Client: The surface this binder covers lies mostly along two helices of an acyltransferase from Cyanobacteriota.

The target sequence: MTLHPKVNPTRRYQLACEQMPLAVYREVAAHLQQVRGVQTELIWQQSQTFDYQQSQIGGLWIEQPVDLDATEQRYLETILAFYQERYGLWVTKDPA

The starting minibinder, 66 residues long: MSEEERERRKEEIIDEFIEIKVAIFRELKRRIARKMSPEEQEELPKAYRKVMSFMLDELVRILEEE

Predicted structure:
């Protein structure tokens, strides 16, 4: 018998959409946080974007359970697809 | 209206749009989770996408207006 970890295993990945404004990133994050077990965090562009009103976000961290329920997984994918359709592909980012 | 006031106003509008959209999404999840007819299950996501599209277009318009 294998002991189950004390905390449900999660996976983290980073997505970015070059054309997406900050306000839209905030909206995406808020929607994704309604998916059970999912946490998100905005990744701010460092120093180089101090005076711009757009593209100040370097990406979006998503942390979700490895075994996310199929219905919840569908919600997550639907949210991401909705914004991809309007702003362009989500690009997976490697950790720096 | 000052530039500072204008920016604060835009942030308030953005926050309100986000809260409304999240509330609608939460209600959609609630309705799908209860047993619904096939017609209802198909129509709710369509209505949600229409509202989402409209509110997103309005948000972008606000961001582009000064």
């Amino acid at each position: 018998m294998t002991l189950h970890p004390k905390v449900n295993p999660t996976r983290r990945y980073q997505l970015a959409c070059e054309q997406m404004p900050l306000a839209v990133y905030r909206e995406v994050a808020a929607h994704l946080q309604q998916v059970r077990g999912v946490q998100t965090e905005l990744i701010w562009q460092q120093s180089q974007t101090f005076d711009y009103q757009q593209s100040q976000i370097g990406g979006l961290w998503i942390e979700q359970p490895v075994d996310l329920d199929a219905t919840e997984q569908r919600y997550l994918e639907t949210i991401l697809a909705f914004y991809q359709e309007r702003y362009g592909l989500w690009v997976t980012k490697d950790p720096a | 209206m000052s530039e500072e006031e204008r920016e604060r106003r835009k942030e308030e509008i953005i926050d309100e749009f986000i809260e409304i959209k999240v509330a609608i999404f939460r209600e959609l999840k609630r309705r799908i989770a209860r047993k619904m007819s096939p017609e209802e299950q198909e129509e709710l996501p369509k209505a949600y996408r229409k509202v989402m599209s409209f509110m997103l277009d309005e948000l972008v318009r606000i961001l582009e207006e000064e």

Consultant: Every structure and change in binding here is a prediction, not a measurement. Each variant carries substitutions in the binder and is compared with the incumbent, the best design so far.

Client: Does Phe25Leu + Arg26His + Leu63Lys leave binding increased, decreased or unchanged?

Consultant: Decreased, by prediction. Positions 25 and 26 sit in the binder's first helix, 63 in its second. Neither design can be placed reliably on the target, so contacts offer no explanation.

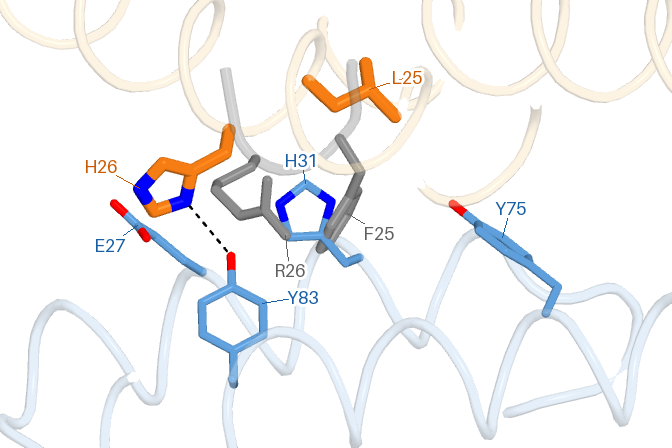
Arg26His and Phe25Leu near target Glu27, His31, Tyr75 and Tyr83, with old side chains gray, new ones orange and target residues blue. Each close-up shows one of several predicted models, with close polar atoms joined by dashes; a bond that most other predictions lack is treated as absent in the text.

Client: Is the Ala33Leu variant affinity-enhancing, affinity-reducing or neutral?

Consultant: Affinity-reducing, as modelled. It enlarges a first-helix side chain, but the binding geometry remains too uncertain to say why that hurts.

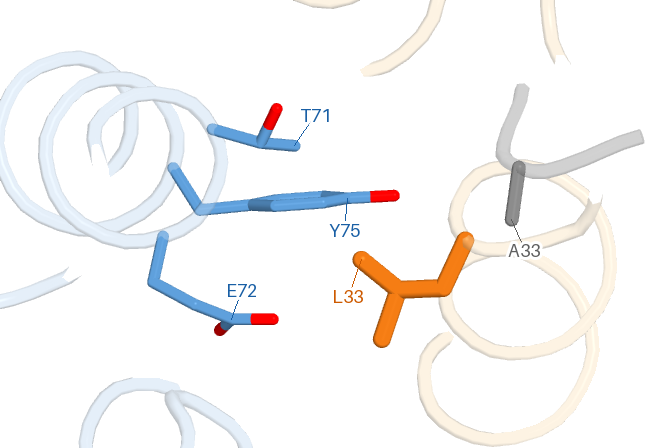
Ala33Leu beside target Thr71, Glu72 and Tyr75.

Client: Is Lys21Phe + Lys29Gln + Ser53Glu + Ile62Glu an upgrade?

Consultant: No, a predicted downgrade. The first helix loses two positive charges and the second gains two negative ones, again without a dependable interface to interpret.

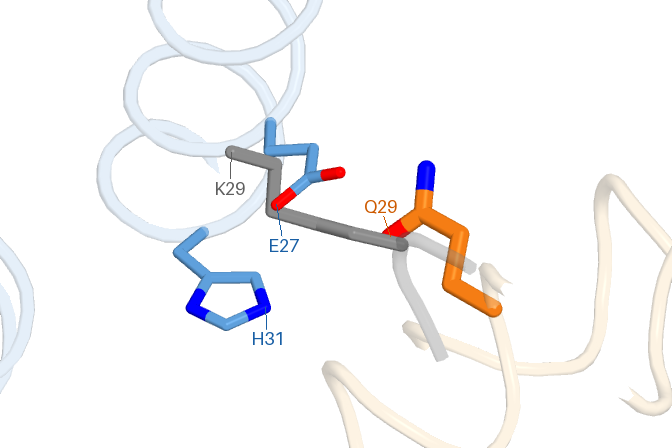
Lys29Gln with target Glu27 and His31.

Client: Does Lys21Asn + Phe25Met + Ile32Phe + Ala33Leu improve binding?

Consultant: Yes, in the prediction, and it becomes the incumbent. The binder now has a credible placement: Asn21 hydrogen-bonds to target Glu27, Met25 meets target His31, and Leu33 touches target Thr71. Phe32 makes no lasting contact. No single substitution can take the credit, and Ala33Leu alone was unfavorable.

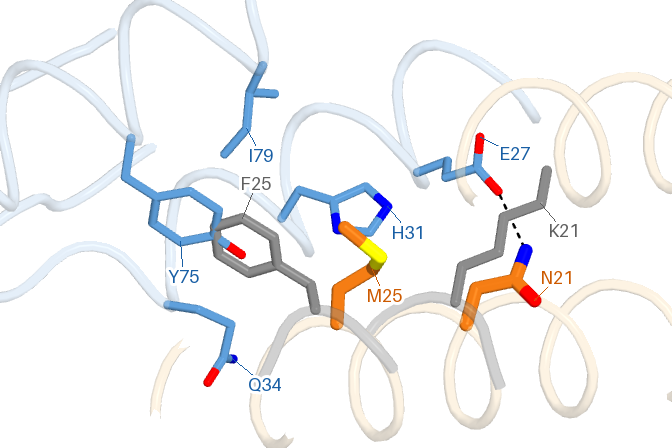
Phe25Met and Lys21Asn near target Glu27, His31 and Gln34.

Client: Is this binder improved by Ile18Phe + Arg49Lys + Leu56Val + Leu59Phe?

Consultant: It appears not; predicted binding worsens greatly, and the placement becomes uncertain. In the incumbent, Ile18 and Leu59 lie against target Glu27, while Leu56 nestles among target Val24, Phe82 and Tyr83. Reshaping all three may spoil the fit.

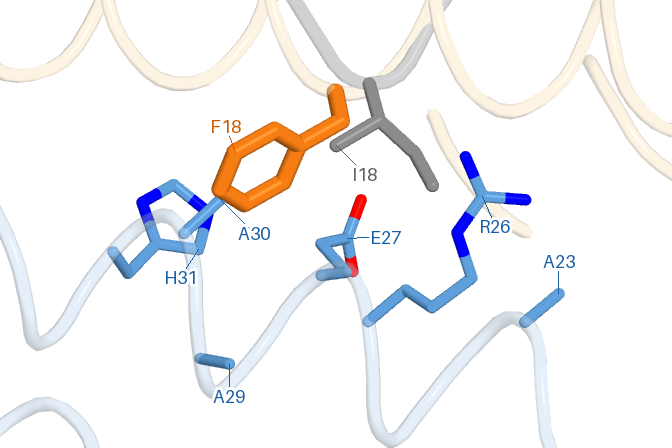
Ile18Phe overlaid on the incumbent's pose, near target Arg26 and Glu27.

Client: How would you classify the effect of Arg49Tyr + Leu56Trp + Asp57Tyr + Leu59Asn?

Consultant: Sharply decreased binding is predicted, with no trustworthy pose. Tyrosines cannot replace the salt bridges from Arg49 to target Glu85 and Asp57 to target Arg86. Two packing leucines also give way, one to a bulkier residue and one to a polar one.

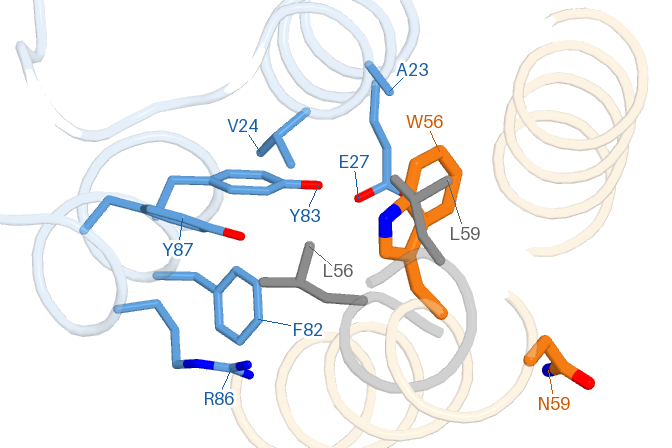
Leu56Trp and Leu59Asn overlaid on the incumbent's pose, near target Ala23, Val24 and Tyr83.

Client: How does the Ser53Trp variant classify for affinity?

Consultant: Affinity-reducing, by prediction. Tryptophan keeps serine's contact with target Phe82 and adds target Arg86, so the contacts alone don't explain it. The ring may be too bulky here.

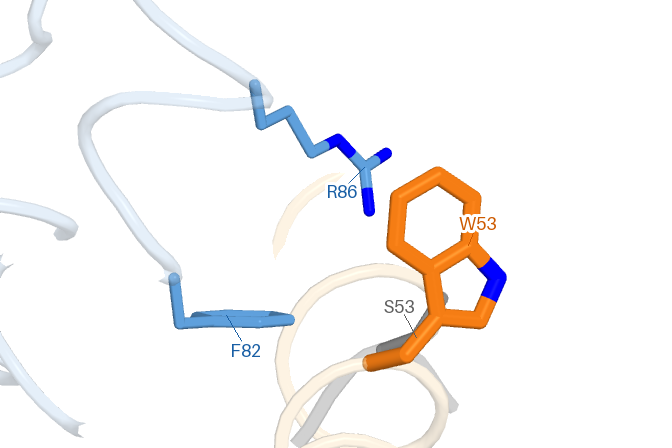
Ser53Trp beside target Phe82 and Arg86.

Client: Is Arg49Leu an upgrade?

Consultant: Yes, a large predicted upgrade, and it is carried forward. Arginine formed a salt bridge with target Glu85; leucine instead settles against target His31, Ile79, Phe82 and Tyr83. The binder shifts, bringing Met25 and Leu33 onto target Tyr75 while giving up some other contacts. Covering this largely hydrophobic patch probably repays more than a salt bridge that competes with water.

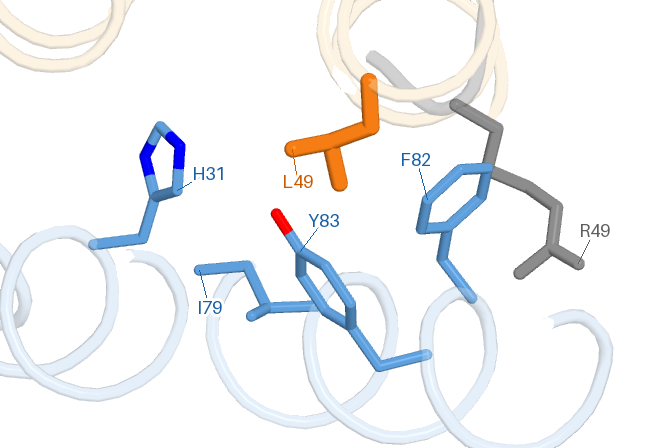
Arg49Leu among target His31, Ile79, Phe82 and Tyr83.

Client: Does Val22His improve binding?

Consultant: No, it makes computed binding worse. Valine fits against target Ala30, His31 and Gln34. Histidine gains a backbone hydrogen bond with that glutamine but loses target His31, suggesting that compact nonpolar packing matters more.

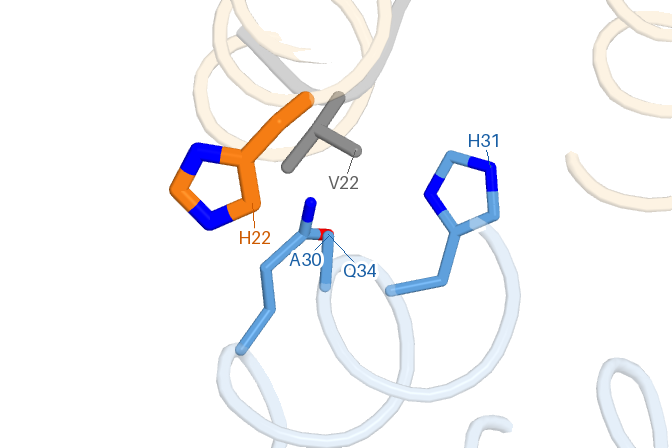
Val22His beside target Ala30, His31 and Gln34.

Client: Is the binder improved by Asn21Lys?

Consultant: It appears so in the prediction, and this becomes the incumbent. Asparagine only grazes target Glu27 and His31. The restored lysine lies along that glutamate and forms a salt bridge with it, so both reach and positive charge probably help.

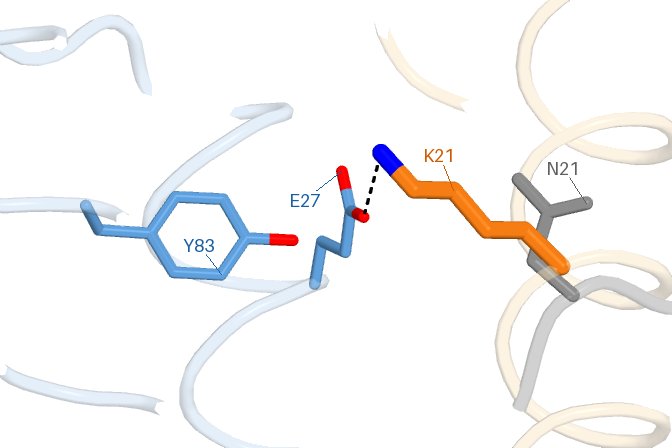
Asn21Lys with target Glu27 and Tyr83.

Client: Is binding increased, decreased or unchanged by Ile18Thr + Arg34Tyr + Glu42Gly + Leu49Ile?

Consultant: Greatly decreased, as modelled. Arg34's salt bridges to target Asp69 and Glu72 become hydrogen bonds, while Thr18 and Ile49 retain their packing partners. Lost charge pairing could contribute, as could glycine and beta-branched residues, which favor helices less.

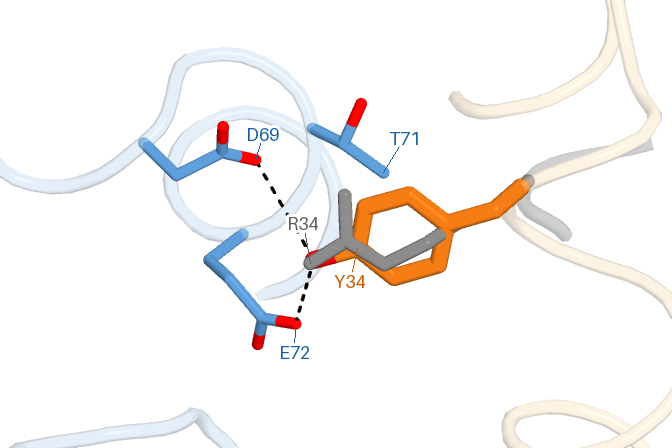
Arg34Tyr beside target Asp69, Thr71 and Glu72.

Client: Is Ile18Tyr + Pro45Tyr + Leu49Tyr affinity-enhancing, affinity-reducing or neutral?

Consultant: Strongly affinity-reducing, by prediction, and the binder no longer docks convincingly. In the incumbent, Ile18 touches target Glu27, Pro45 target Tyr75, and Leu49 target His31 and Phe82. Three large, polar-tipped rings may overcrowd those sites.

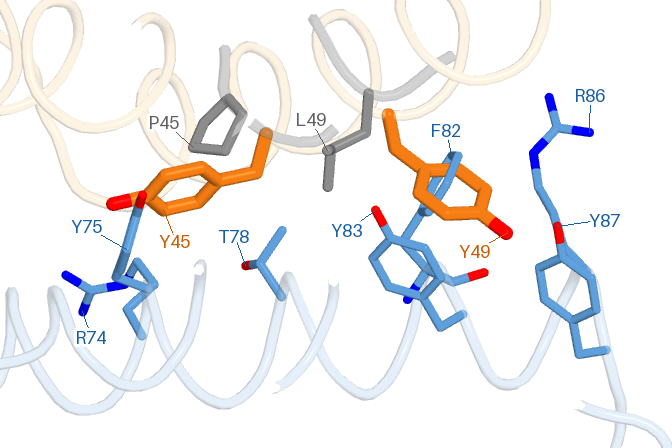
Leu49Tyr and Pro45Tyr overlaid on the incumbent's pose, near target Tyr75, Thr78 and Phe82.

Client: Is Lys29Leu + Arg34Leu + Leu49Phe an upgrade?

Consultant: No, a steep predicted downgrade, without a reliable placement. Lys29 and Arg34 both pair with target Glu72, which leucines cannot do. Phenylalanine may also be too large at 49, but the effects cannot be separated.

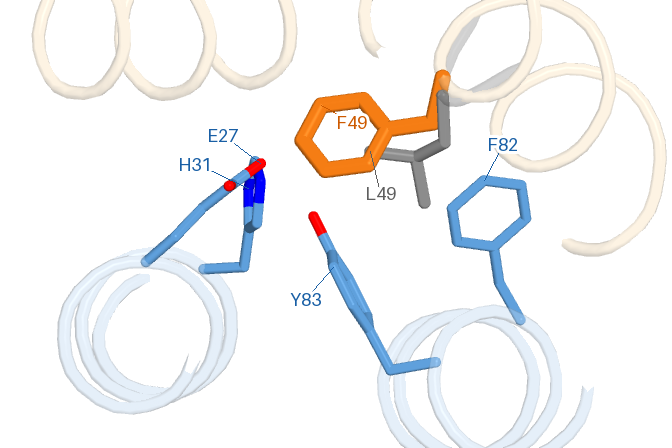
Leu49Phe overlaid on the incumbent's pose, near target His31, Phe82 and Tyr83.

Client: Does Met25Phe + Pro45Leu + Phe54Glu improve binding?

Consultant: Yes, as computed, and all three are kept. Phe25 retains target His31 and exchanges target Tyr75 for Gln34 and Ile79. Leu45 keeps proline's contact with target Tyr75 and adds Thr78. Glu54 just brushes target Arg86, where phenylalanine had no consistent partner. Fuller packing and a steadier second helix are plausible reasons, though neither is isolated.

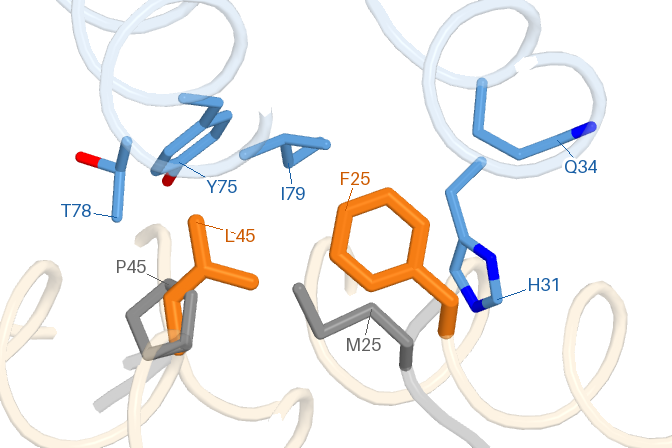
Met25Phe and Pro45Leu with target His31, Gln34, Tyr75, Thr78 and Ile79.

Client: Is the binder improved by Ser53Asp?

Consultant: It appears not; predicted binding hardly changes, so serine stays. Aspartate turns a hydrogen bond with target Arg86 into a salt bridge and reaches target Tyr87. However, binder Asp57 loses its bridge to the same arginine, so gain and loss may cancel.

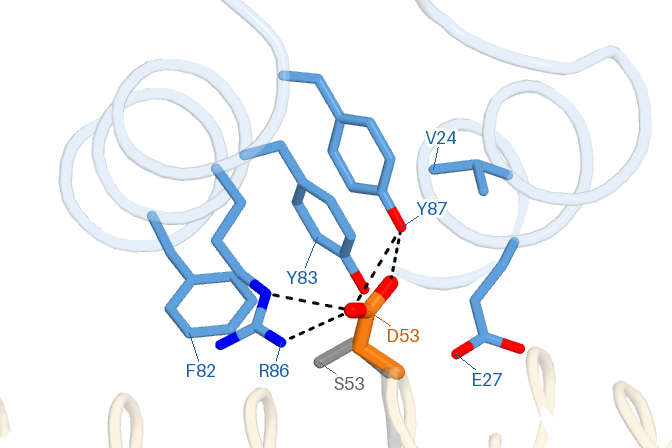
Ser53Asp beside target Phe82, Arg86 and Tyr87.

Client: How would you classify the effect of Ile18Lys + Val22Thr + Leu33Val + Lys50Ile?

Consultant: Much decreased binding is expected, and the pose is unresolved. Lysine puts positive charge where Ile18 rests against target Arg26, and threonine adds polarity where Val22 meets target Ala30. Either could hurt, as could shortening Leu33 beside target Tyr75.

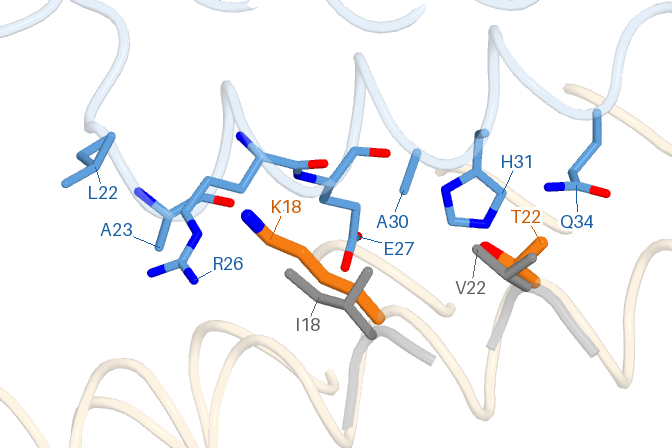
Ile18Lys and Val22Thr overlaid on the incumbent's pose, near target Arg26, Glu27 and Ala30.

Client: How does Leu33Pro + Gln41Arg + Lys50Gly + Leu56Asn classify for affinity?

Consultant: Strongly affinity-reducing, in the prediction. Contacts fade at all four positions: 33 and 41 with target Tyr75, 50 with target Phe82, and 56 with target Ala23, Val24 and Glu27. Proline and glycine may also destabilize the helices.

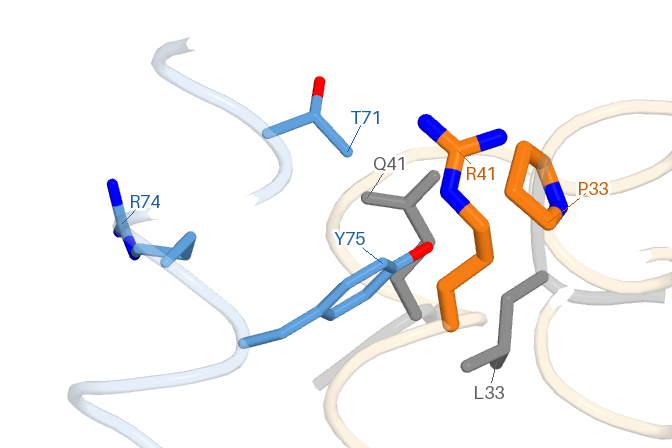
Gln41Arg and Leu33Pro near target Thr71, Arg74 and Tyr75.

Client: Is Arg26Gln + Gln41Glu + Ser53Tyr an upgrade?

Consultant: No, a large predicted downgrade. Gln26 still hydrogen-bonds to target Gln34, and Glu41 gains a salt bridge with target Arg74. But target Arg86 loses its polar links to binder positions 53 and 57, and Phe25 leaves target Ile79. These losses may explain only part of the drop.

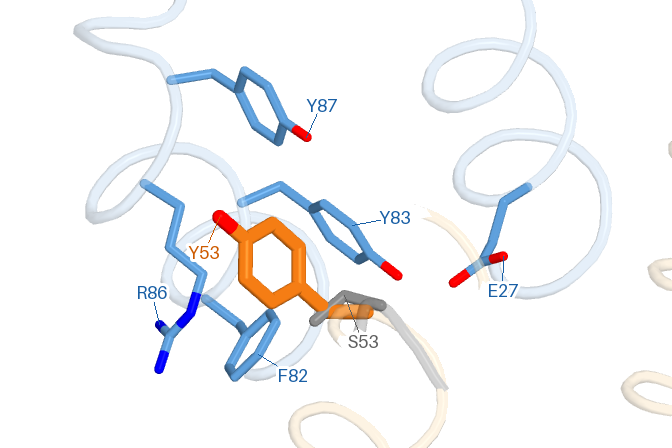
Ser53Tyr beside target Phe82, Arg86 and Tyr87.

Client: Which design ranks highest overall?

Consultant: The one carrying Ile32Phe + Ala33Leu + Pro45Leu + Arg49Leu + Phe54Glu relative to the start, with Lys21 and Phe25 restored. Its predicted binding is far better than the starting design's.

Its sequence: MSEEERERRKEEIIDEFIEIKVAIFRELKRRFLRKMSPEEQEELLKAYLKVMSEMLDELVRILEEE

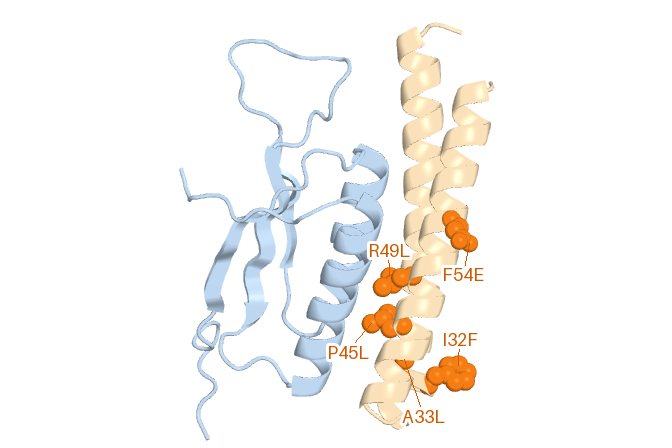
The final complex, with the target pale blue, the binder pale orange and side chains that differ from the start as orange spheres.

Client: What does this target want from a binder?

Consultant: The predictions favor a hydrophobic center with complementary charges around it. The clearest preference is leucine over arginine at binder position 49, against target Ile79, Phe82 and Tyr83. Around it, aromatic Phe25 covers target His31, compact Val22 meets target Ala30, and Leu33 and Leu45 share target Tyr75. Ile18 and Leu56 extend the packing around target Glu27.

Among charged contacts, lysine at 21 opposite target Glu27 has direct support. The model also pairs binder Lys29 with target Glu72, and binder Asp57 with target Arg86, beside a small polar residue at 53.

The predictions disfavor histidine at 22 and tryptophan at 53. Less certainly, since these substitutions come in groups, they argue against aromatic rings at 49, replacing Ile18 or Leu56, removing the positive charges at 29 and 34, and introducing proline or glycine into the helices.